# Designing an antibody Fv against an EthD domain-containing protein

The starting design is an antibody Fv that sits across two loops and a helical stretch of an EthD domain-containing protein from Alphaproteobacteria.

Target sequence: MTITVTVMYPNTPGSNFDLDYYLTTHKELVGKTMGSSIINMKVIKGLGTPDPDAAAPFQIMAILEFESIETLHKAMSEHSEEVLGDIPNFTDIKPIVQFSENLN

Starting design: VH: QVQLLQSGAELVRPGSSVKISCKASGYTFTDYDIHWVKQRPGQGLEWIGQILSLFGIVHYNGNFRDKATLTADKSSSTAYMHLSSLTSEDSAVYFCARDGDALRIMAYWGQGTLVTVSA VL: DIQMTQSPASLSVSVGETVTITCRASENINKQLIWYQQKQGKSPQLLVYATSYLADGVPSRFSGSGSGTQYSLKINSLQSEDFGSYYCQHHKGKSYTFGAGTKLEIK

The predicted pose of the binder on its target:
């Protein structure tokens, strides 16, 4: 069963997110460290909700797919310090991270 | 109510070491990071470092990399700072502080621990 | 490292006056600026975050502003409980640098 990792950056008032750094430097770091373990990676920008007066709850989300939970755990054990340690370089947001099993 | 309760005052000799504790209550310890801050008598604040409580990942101010060691014990909800090779320059009040709910800011502070290094 | 220059170093003022404290960063900190209040013998307390957002329980006589490299904290109609020290801090990147502080004394 493939595993999806969803990294969600809340649309928090007063927050900062350096998108240029994220899409270049951070993406490159993830590729160098975990790229051999990642099947697919997508970064999406929040546009809104069905309520036109509400801002999107998340401004940026990254969606990564791994071959298995074992592959994910190995990648995390080897590289999480470096990858998680880069987050302050592009944002002061505390991301929400969820591991999910793909059901189809 | 978030509370950070620090260990008591320390009177130590030059060349020795000290370990300061910061016991957290009123929240889930592993959901938040802990910062440490130094304040010499009558002087300003200096950031020492932070520990990501869930993973034990530490970021140091370069000036303290050879002075301070930050650790955390998830089972007791306690953060620790070990100061080594103490000199009179290390005499200060040391604070721990928890980050915010959504942002990495120093939102809640402990009461401080006075360390006095005296020959 | 981003340097923080805070001024004035000290200020002696009367209750009811309006006070402005300034903080200059050596580079753009993208409004990632915090103000703390520290009363004599106490821990620092969060006052303002993200330049202009008041922490819970902070009276509306406090306001923060700024952008880029220039930031300020304003206290309208100073009260006797407002004396103490004030510190700015940036939190851009992996660095958390404080300004040198402003000691606010009541005449």

All structures and outcomes here are computed, and none has been checked by experiment. Residues are numbered sequentially along each chain, not by an antibody scheme.

CDR-H3 runs along the target loop from T91 to K94, with heavy L103 lying between it and the target loop from T12 to N16. Heavy D99 forms a salt bridge with target K94. CDR-H2 meets the helical surface at target E81 and L84, while the light chain touches both loops and target G85 and P88. Each step edits the template, meaning the best design so far.

## The helical surface and the adjoining loops

Step 1 combines heavy I57V with heavy L103I and is predicted to diminish binding. In the template, heavy I57 in CDR-H2 rests against target E81, and heavy L103 nestles among target T12, S15, D92 and I93. One edit shortens a side chain, and the other moves a branch closer to the backbone. The variant cannot be placed reliably on the target, so the loss cannot be traced to either.

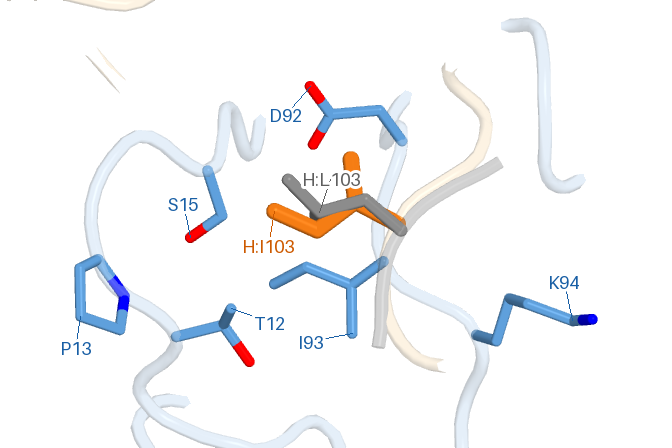
Heavy L103I, with the old side chain in gray, the new one in orange and target residues including T12, S15, D92 and I93 in blue. Only one of the repeated predictions is pictured each time, with dashes for its possible hydrogen bonds; the text follows the consensus of the predictions, so the two can differ.

Step 2, heavy I57F, is predicted to boost binding and becomes the template. Where isoleucine touches only target E81, phenylalanine also reaches target S80. The broad ring probably helps by covering more of the helix.

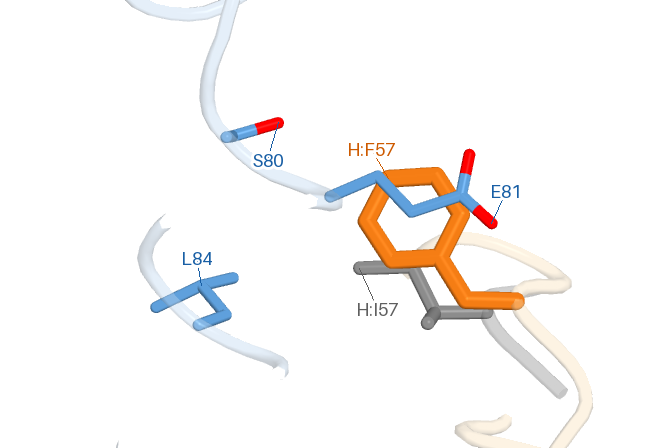
Heavy I57F beside target S80, E81 and L84.

With light Q32M and light Y96W in step 3, predicted affinity is higher, and both edits are kept. In CDR-L1, methionine retains glutamine's contact with target N16 but gives up its hydrogen bond to target D92. Light position 96, in CDR-L3, has no lasting target contact with either ring. Heavy R104 also loses its hydrogen bond to the target T91 backbone and its packing against target D92. These contacts do not explain the gain, and neither edit can be credited alone.

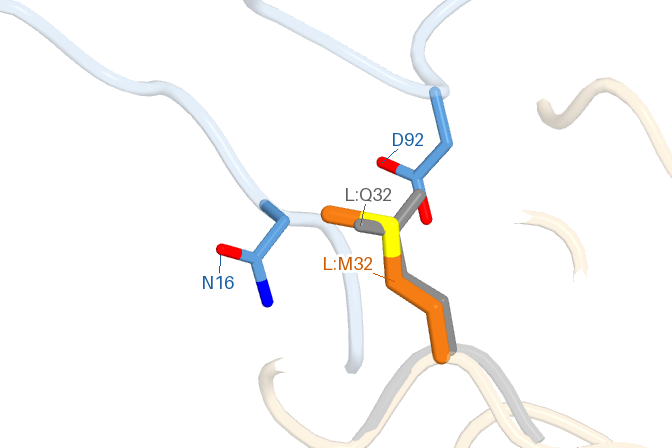
Light Q32M with target N16 and D92.

Step 4 makes the edit heavy S53T, which leaves predicted affinity about the same. Threonine adds a methyl group at a CDR-H2 position where neither residue steadily engages the target. The template keeps serine.

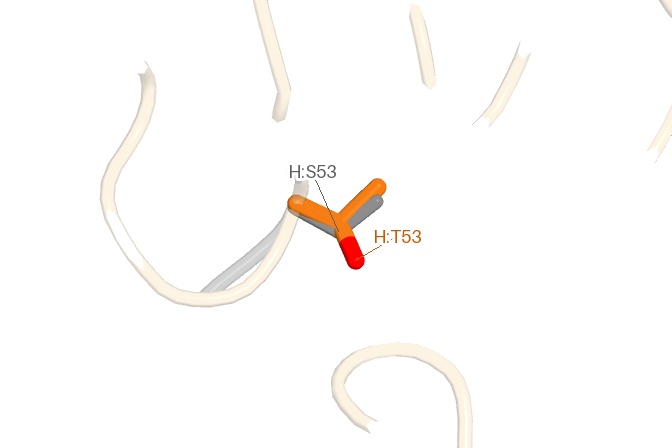
Heavy S53T, with no target residue near enough to show.

## CDR-H3 and CDR-L2 on the target loops

In step 5, heavy D101E and heavy R104Y together come out behind in the prediction and are dropped. Either acid at heavy position 101 only grazes target K94. Tyrosine preserves arginine's main-chain hydrogen bond with target D92 and lies along target D92 through P95. Elsewhere, light Y53 gains a hydrogen bond to the target G14 backbone, while light K94 loses contact with target P88. Removing a positive charge near the acidic target D92 may outweigh the added packing, although the edits are not tested apart.

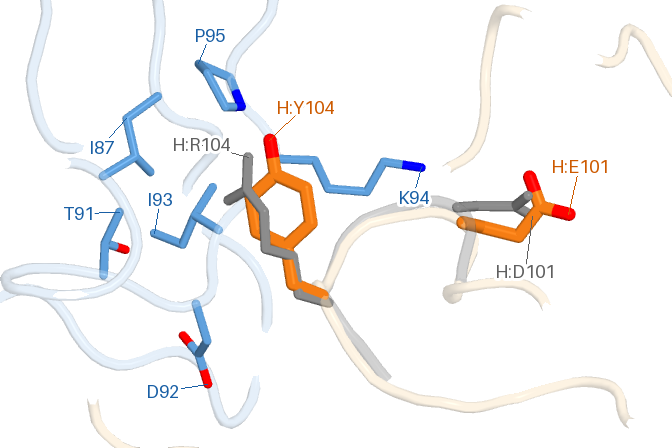
Heavy R104Y and heavy D101E near target I87 and T91 through P95.

Step 6 pairs heavy F55Y with heavy A102Q and is expected to enhance affinity, so both join the template. Heavy position 55 leans on target L84 with either ring. In CDR-H3, glutamine keeps alanine's contact with target T12 and its main-chain hydrogen bond with target K94, and adds a hydrogen bond to target T12. An amide suits that polar neighbor and is a plausible source of the gain, but the tyrosine may also contribute.

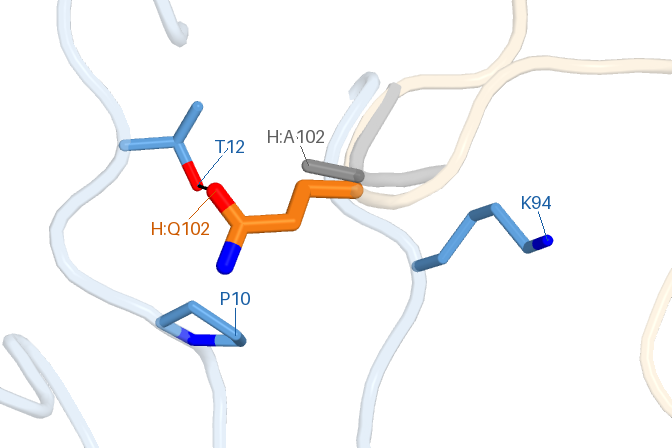
Heavy A102Q with target P10, T12 and K94.

For light Y53W in step 7, predicted affinity is lower, and tyrosine stays. Both CDR-L2 rings lie against target P13 and G14, so the contacts offer no clear reason. The bulkier indole may fit this small proline and glycine surface less well.

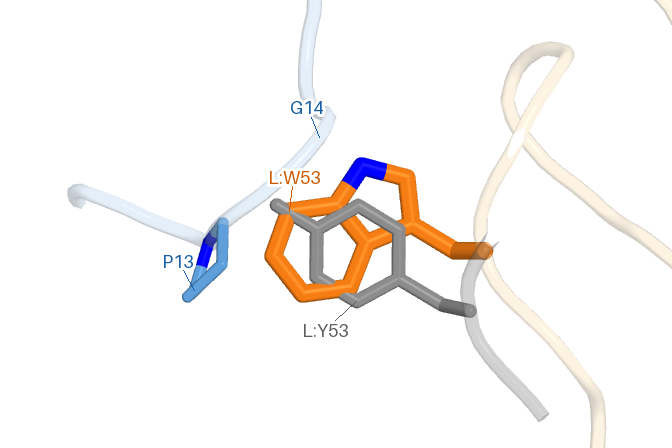
Light Y53W beside target P13 and G14.

Step 8, heavy L103V, is predicted to diminish binding sharply and is not kept. Leucine spans target T12, S15, D92 and I93, whereas valine reaches only target D92. Light K94 also loses its hydrogen bond to the target G85 backbone. This single edit suggests that leucine's length and shape matter for bridging the target loops.

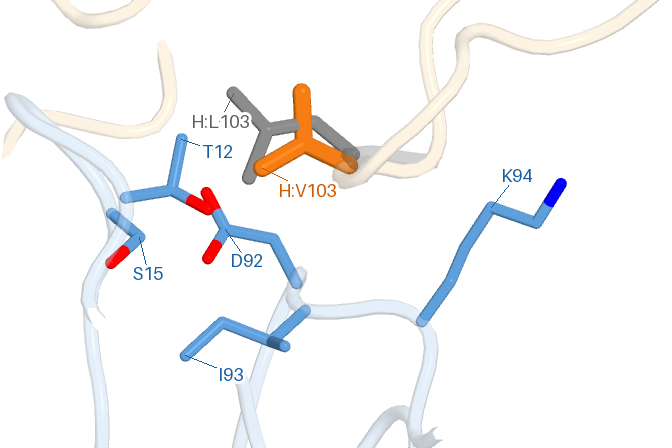
Heavy L103V among target T12, S15, D92, I93 and K94.

Heavy D99T and light Y53V, the edits of step 9, come out far behind in the prediction, leaving the template unchanged. Threonine removes the CDR-H3 charge that pairs with target K94, and valine removes the ring that covers target P13 and G14. Either loss could matter, but the model finds no dependable arrangement of the complex from which to judge.

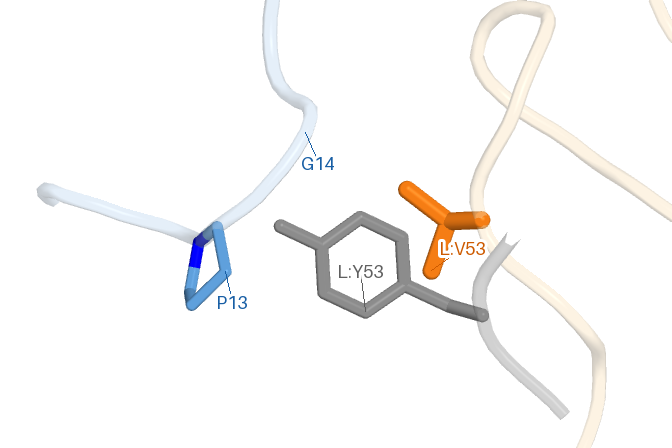
Light Y53V with target P13 and G14.

## CDR-H2 on the target helix

Step 10 introduces heavy Y55L and heavy F57G, and predicted affinity is much lower. Leucine keeps the contact with target L84 and adds target S80. Heavy F57, however, covers target S80, E81 and L84 in the current template, and glycine scarcely reaches target E81. Uncovering the helix is a likely cost, though the leucine's share is unknown. Neither edit is retained.

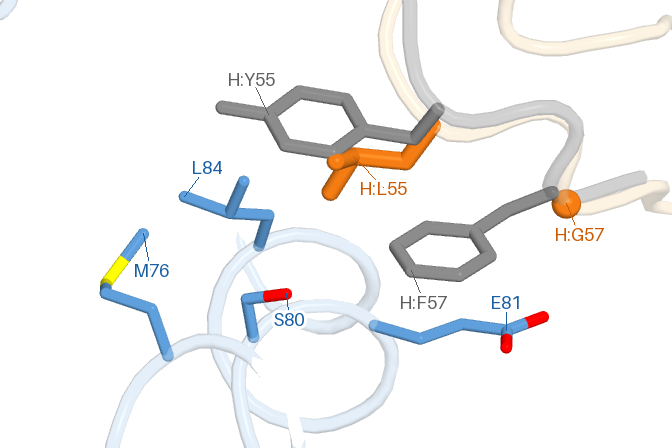
Heavy Y55L and heavy F57G beside target M76, S80, E81 and L84.

Heavy F57K, in step 11, is expected to reduce affinity greatly and is set aside. Lysine lies against target E81 and forms a salt bridge with it, but lets go of target S80 and L84. Heavy R104 and light M32 pick up contacts with target T91, while hydrogen bonds disappear between heavy D31 and target K94, light N30 and target N16, and light K94 and target G85. A charge pair seems a poor substitute for the ring's packing.

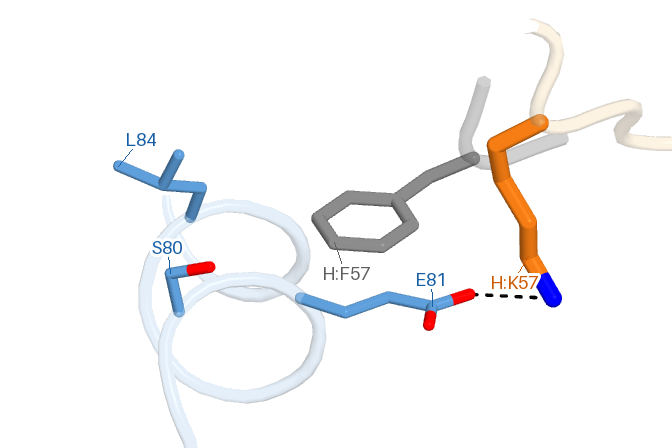
Heavy F57K with target S80, E81 and L84.

Step 12 tries heavy F57N, which falls far behind in the prediction, so phenylalanine remains. The small polar side chain touches target E81 but not S80 or L84. Together with the lysine and glycine variants, this suggests that the site favors a broad nonpolar face.

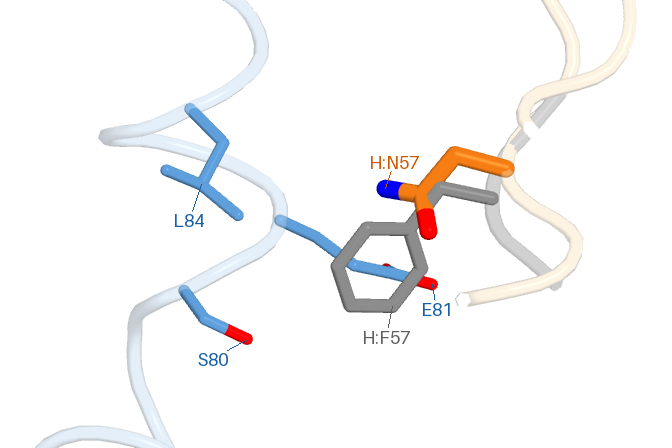
Heavy F57N with target S80, E81 and L84.

## Across the heavy-chain loops and their neighbors

Step 13 combines heavy Y55N, F57G, Q102Y and R104M, and is predicted to diminish binding severely. With the CDR-H2 rings gone, heavy N55 has no steady contact and heavy G57 merely brushes target E81. In CDR-H3 the main-chain hydrogen bonds survive. Heavy Y102 touches target P10 and T12 but lacks the hydrogen bond to the latter, and heavy M104 meets target I87 as well as P88. Light M32 shifts from target N16 to T91, and light K94 releases target G85 and P88. The new packing apparently cannot offset these losses, and no edit is kept.

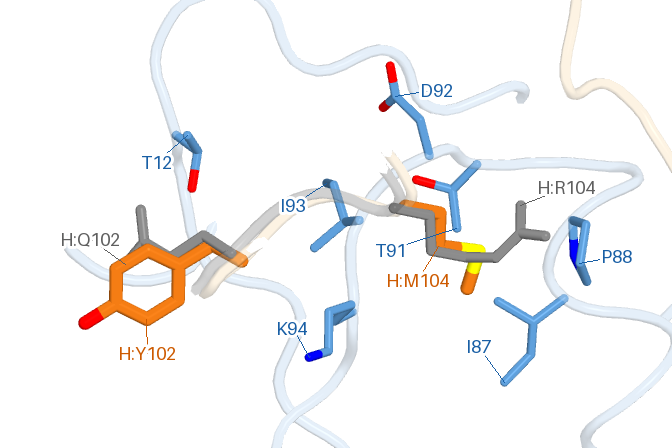
Heavy Q102Y and heavy R104M with target residues including T12, I87, P88, D92 and K94.

With heavy Y32F, Y55F and L103W plus light A50D in step 14, predicted affinity is far lower, and the template stands. Before the edits, heavy Y32 skims target K94, heavy Y55 rests on target L84, heavy L103 sits between the target loops and light A50 touches target G14. The variant has no trustworthy bound structure. Tryptophan may be too large for the leucine site, and aspartate puts a charge at a close contact, but no single cause is isolated.

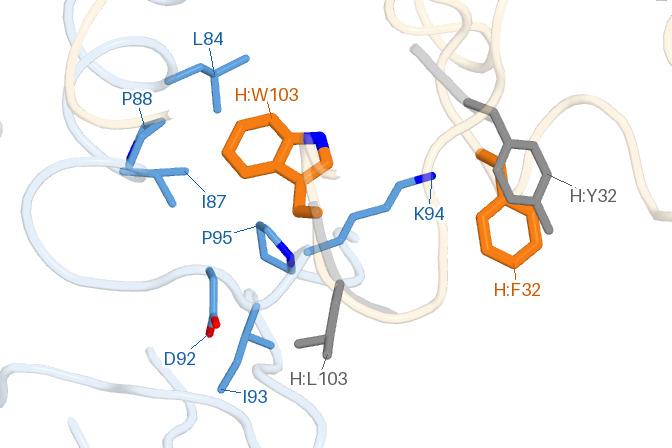
Heavy L103W and heavy Y32F with target L84, I87, P88 and D92 through P95.

Step 15 brings together heavy D31N, L52N, S53T and D101E, and comes out ahead in the prediction, so all are kept. In CDR-H1, heavy N31 preserves the hydrogen bond to target K94, which comes from its backbone. Heavy positions 52 and 53 still have no steady target contact, and heavy position 101 still only grazes target K94. The differences appear elsewhere: heavy Y55 gains target M76 and S80, and heavy F57 gains target G85, against which light K94 stops packing. The edits may help CDR-H2 settle onto the helix, but none can be singled out.

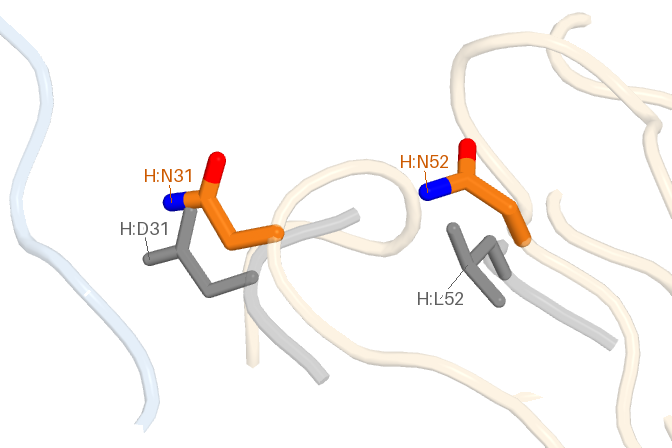
Heavy D31N and heavy L52N, with no target residue near enough to show.

## The whole interface

The design from step 15 is the best overall, with a confidently modelled interface and predicted affinity far higher than at the start. It carries heavy D31N, L52N, S53T, F55Y, I57F, D101E and A102Q, with light Q32M and Y96W.

Final design: VH: QVQLLQSGAELVRPGSSVKISCKASGYTFTNYDIHWVKQRPGQGLEWIGQINTLYGFVHYNGNFRDKATLTADKSSSTAYMHLSSLTSEDSAVYFCARDGEQLRIMAYWGQGTLVTVSA VL: DIQMTQSPASLSVSVGETVTITCRASENINKMLIWYQQKQGKSPQLLVYATSYLADGVPSRFSGSGSGTQYSLKINSLQSEDFGSYYCQHHKGKSWTFGAGTKLEIK

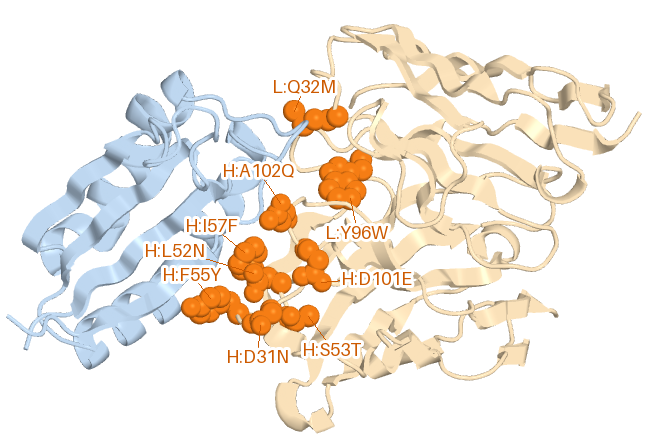
The final complex, with the target in pale blue, the binder in pale orange and side chains that differ from the start as orange spheres.

The predictions favor aromatic rings at heavy positions 55 and 57, covering the target's helical surface from M76 to G85, with the clearest evidence for heavy F57. Between the target loops they favor leucine at heavy position 103, and over target P13 and G14, tyrosine at light position 53. Less certain, because they are edited only in combinations, are an acid at heavy position 99 for target K94, glutamine at heavy position 102 for target T12, and arginine at heavy position 104 near target P88 and D92. The CDR-H3 main chain also hydrogen bonds with target D92 and K94 in both the starting and final designs.

The predictions argue against small or charged replacements for heavy F57, against shortening heavy L103 and probably against rebranching or enlarging it, and against tryptophan at light position 53. They do not reward a new salt bridge to target E81 when it costs the aromatic packing on the helix.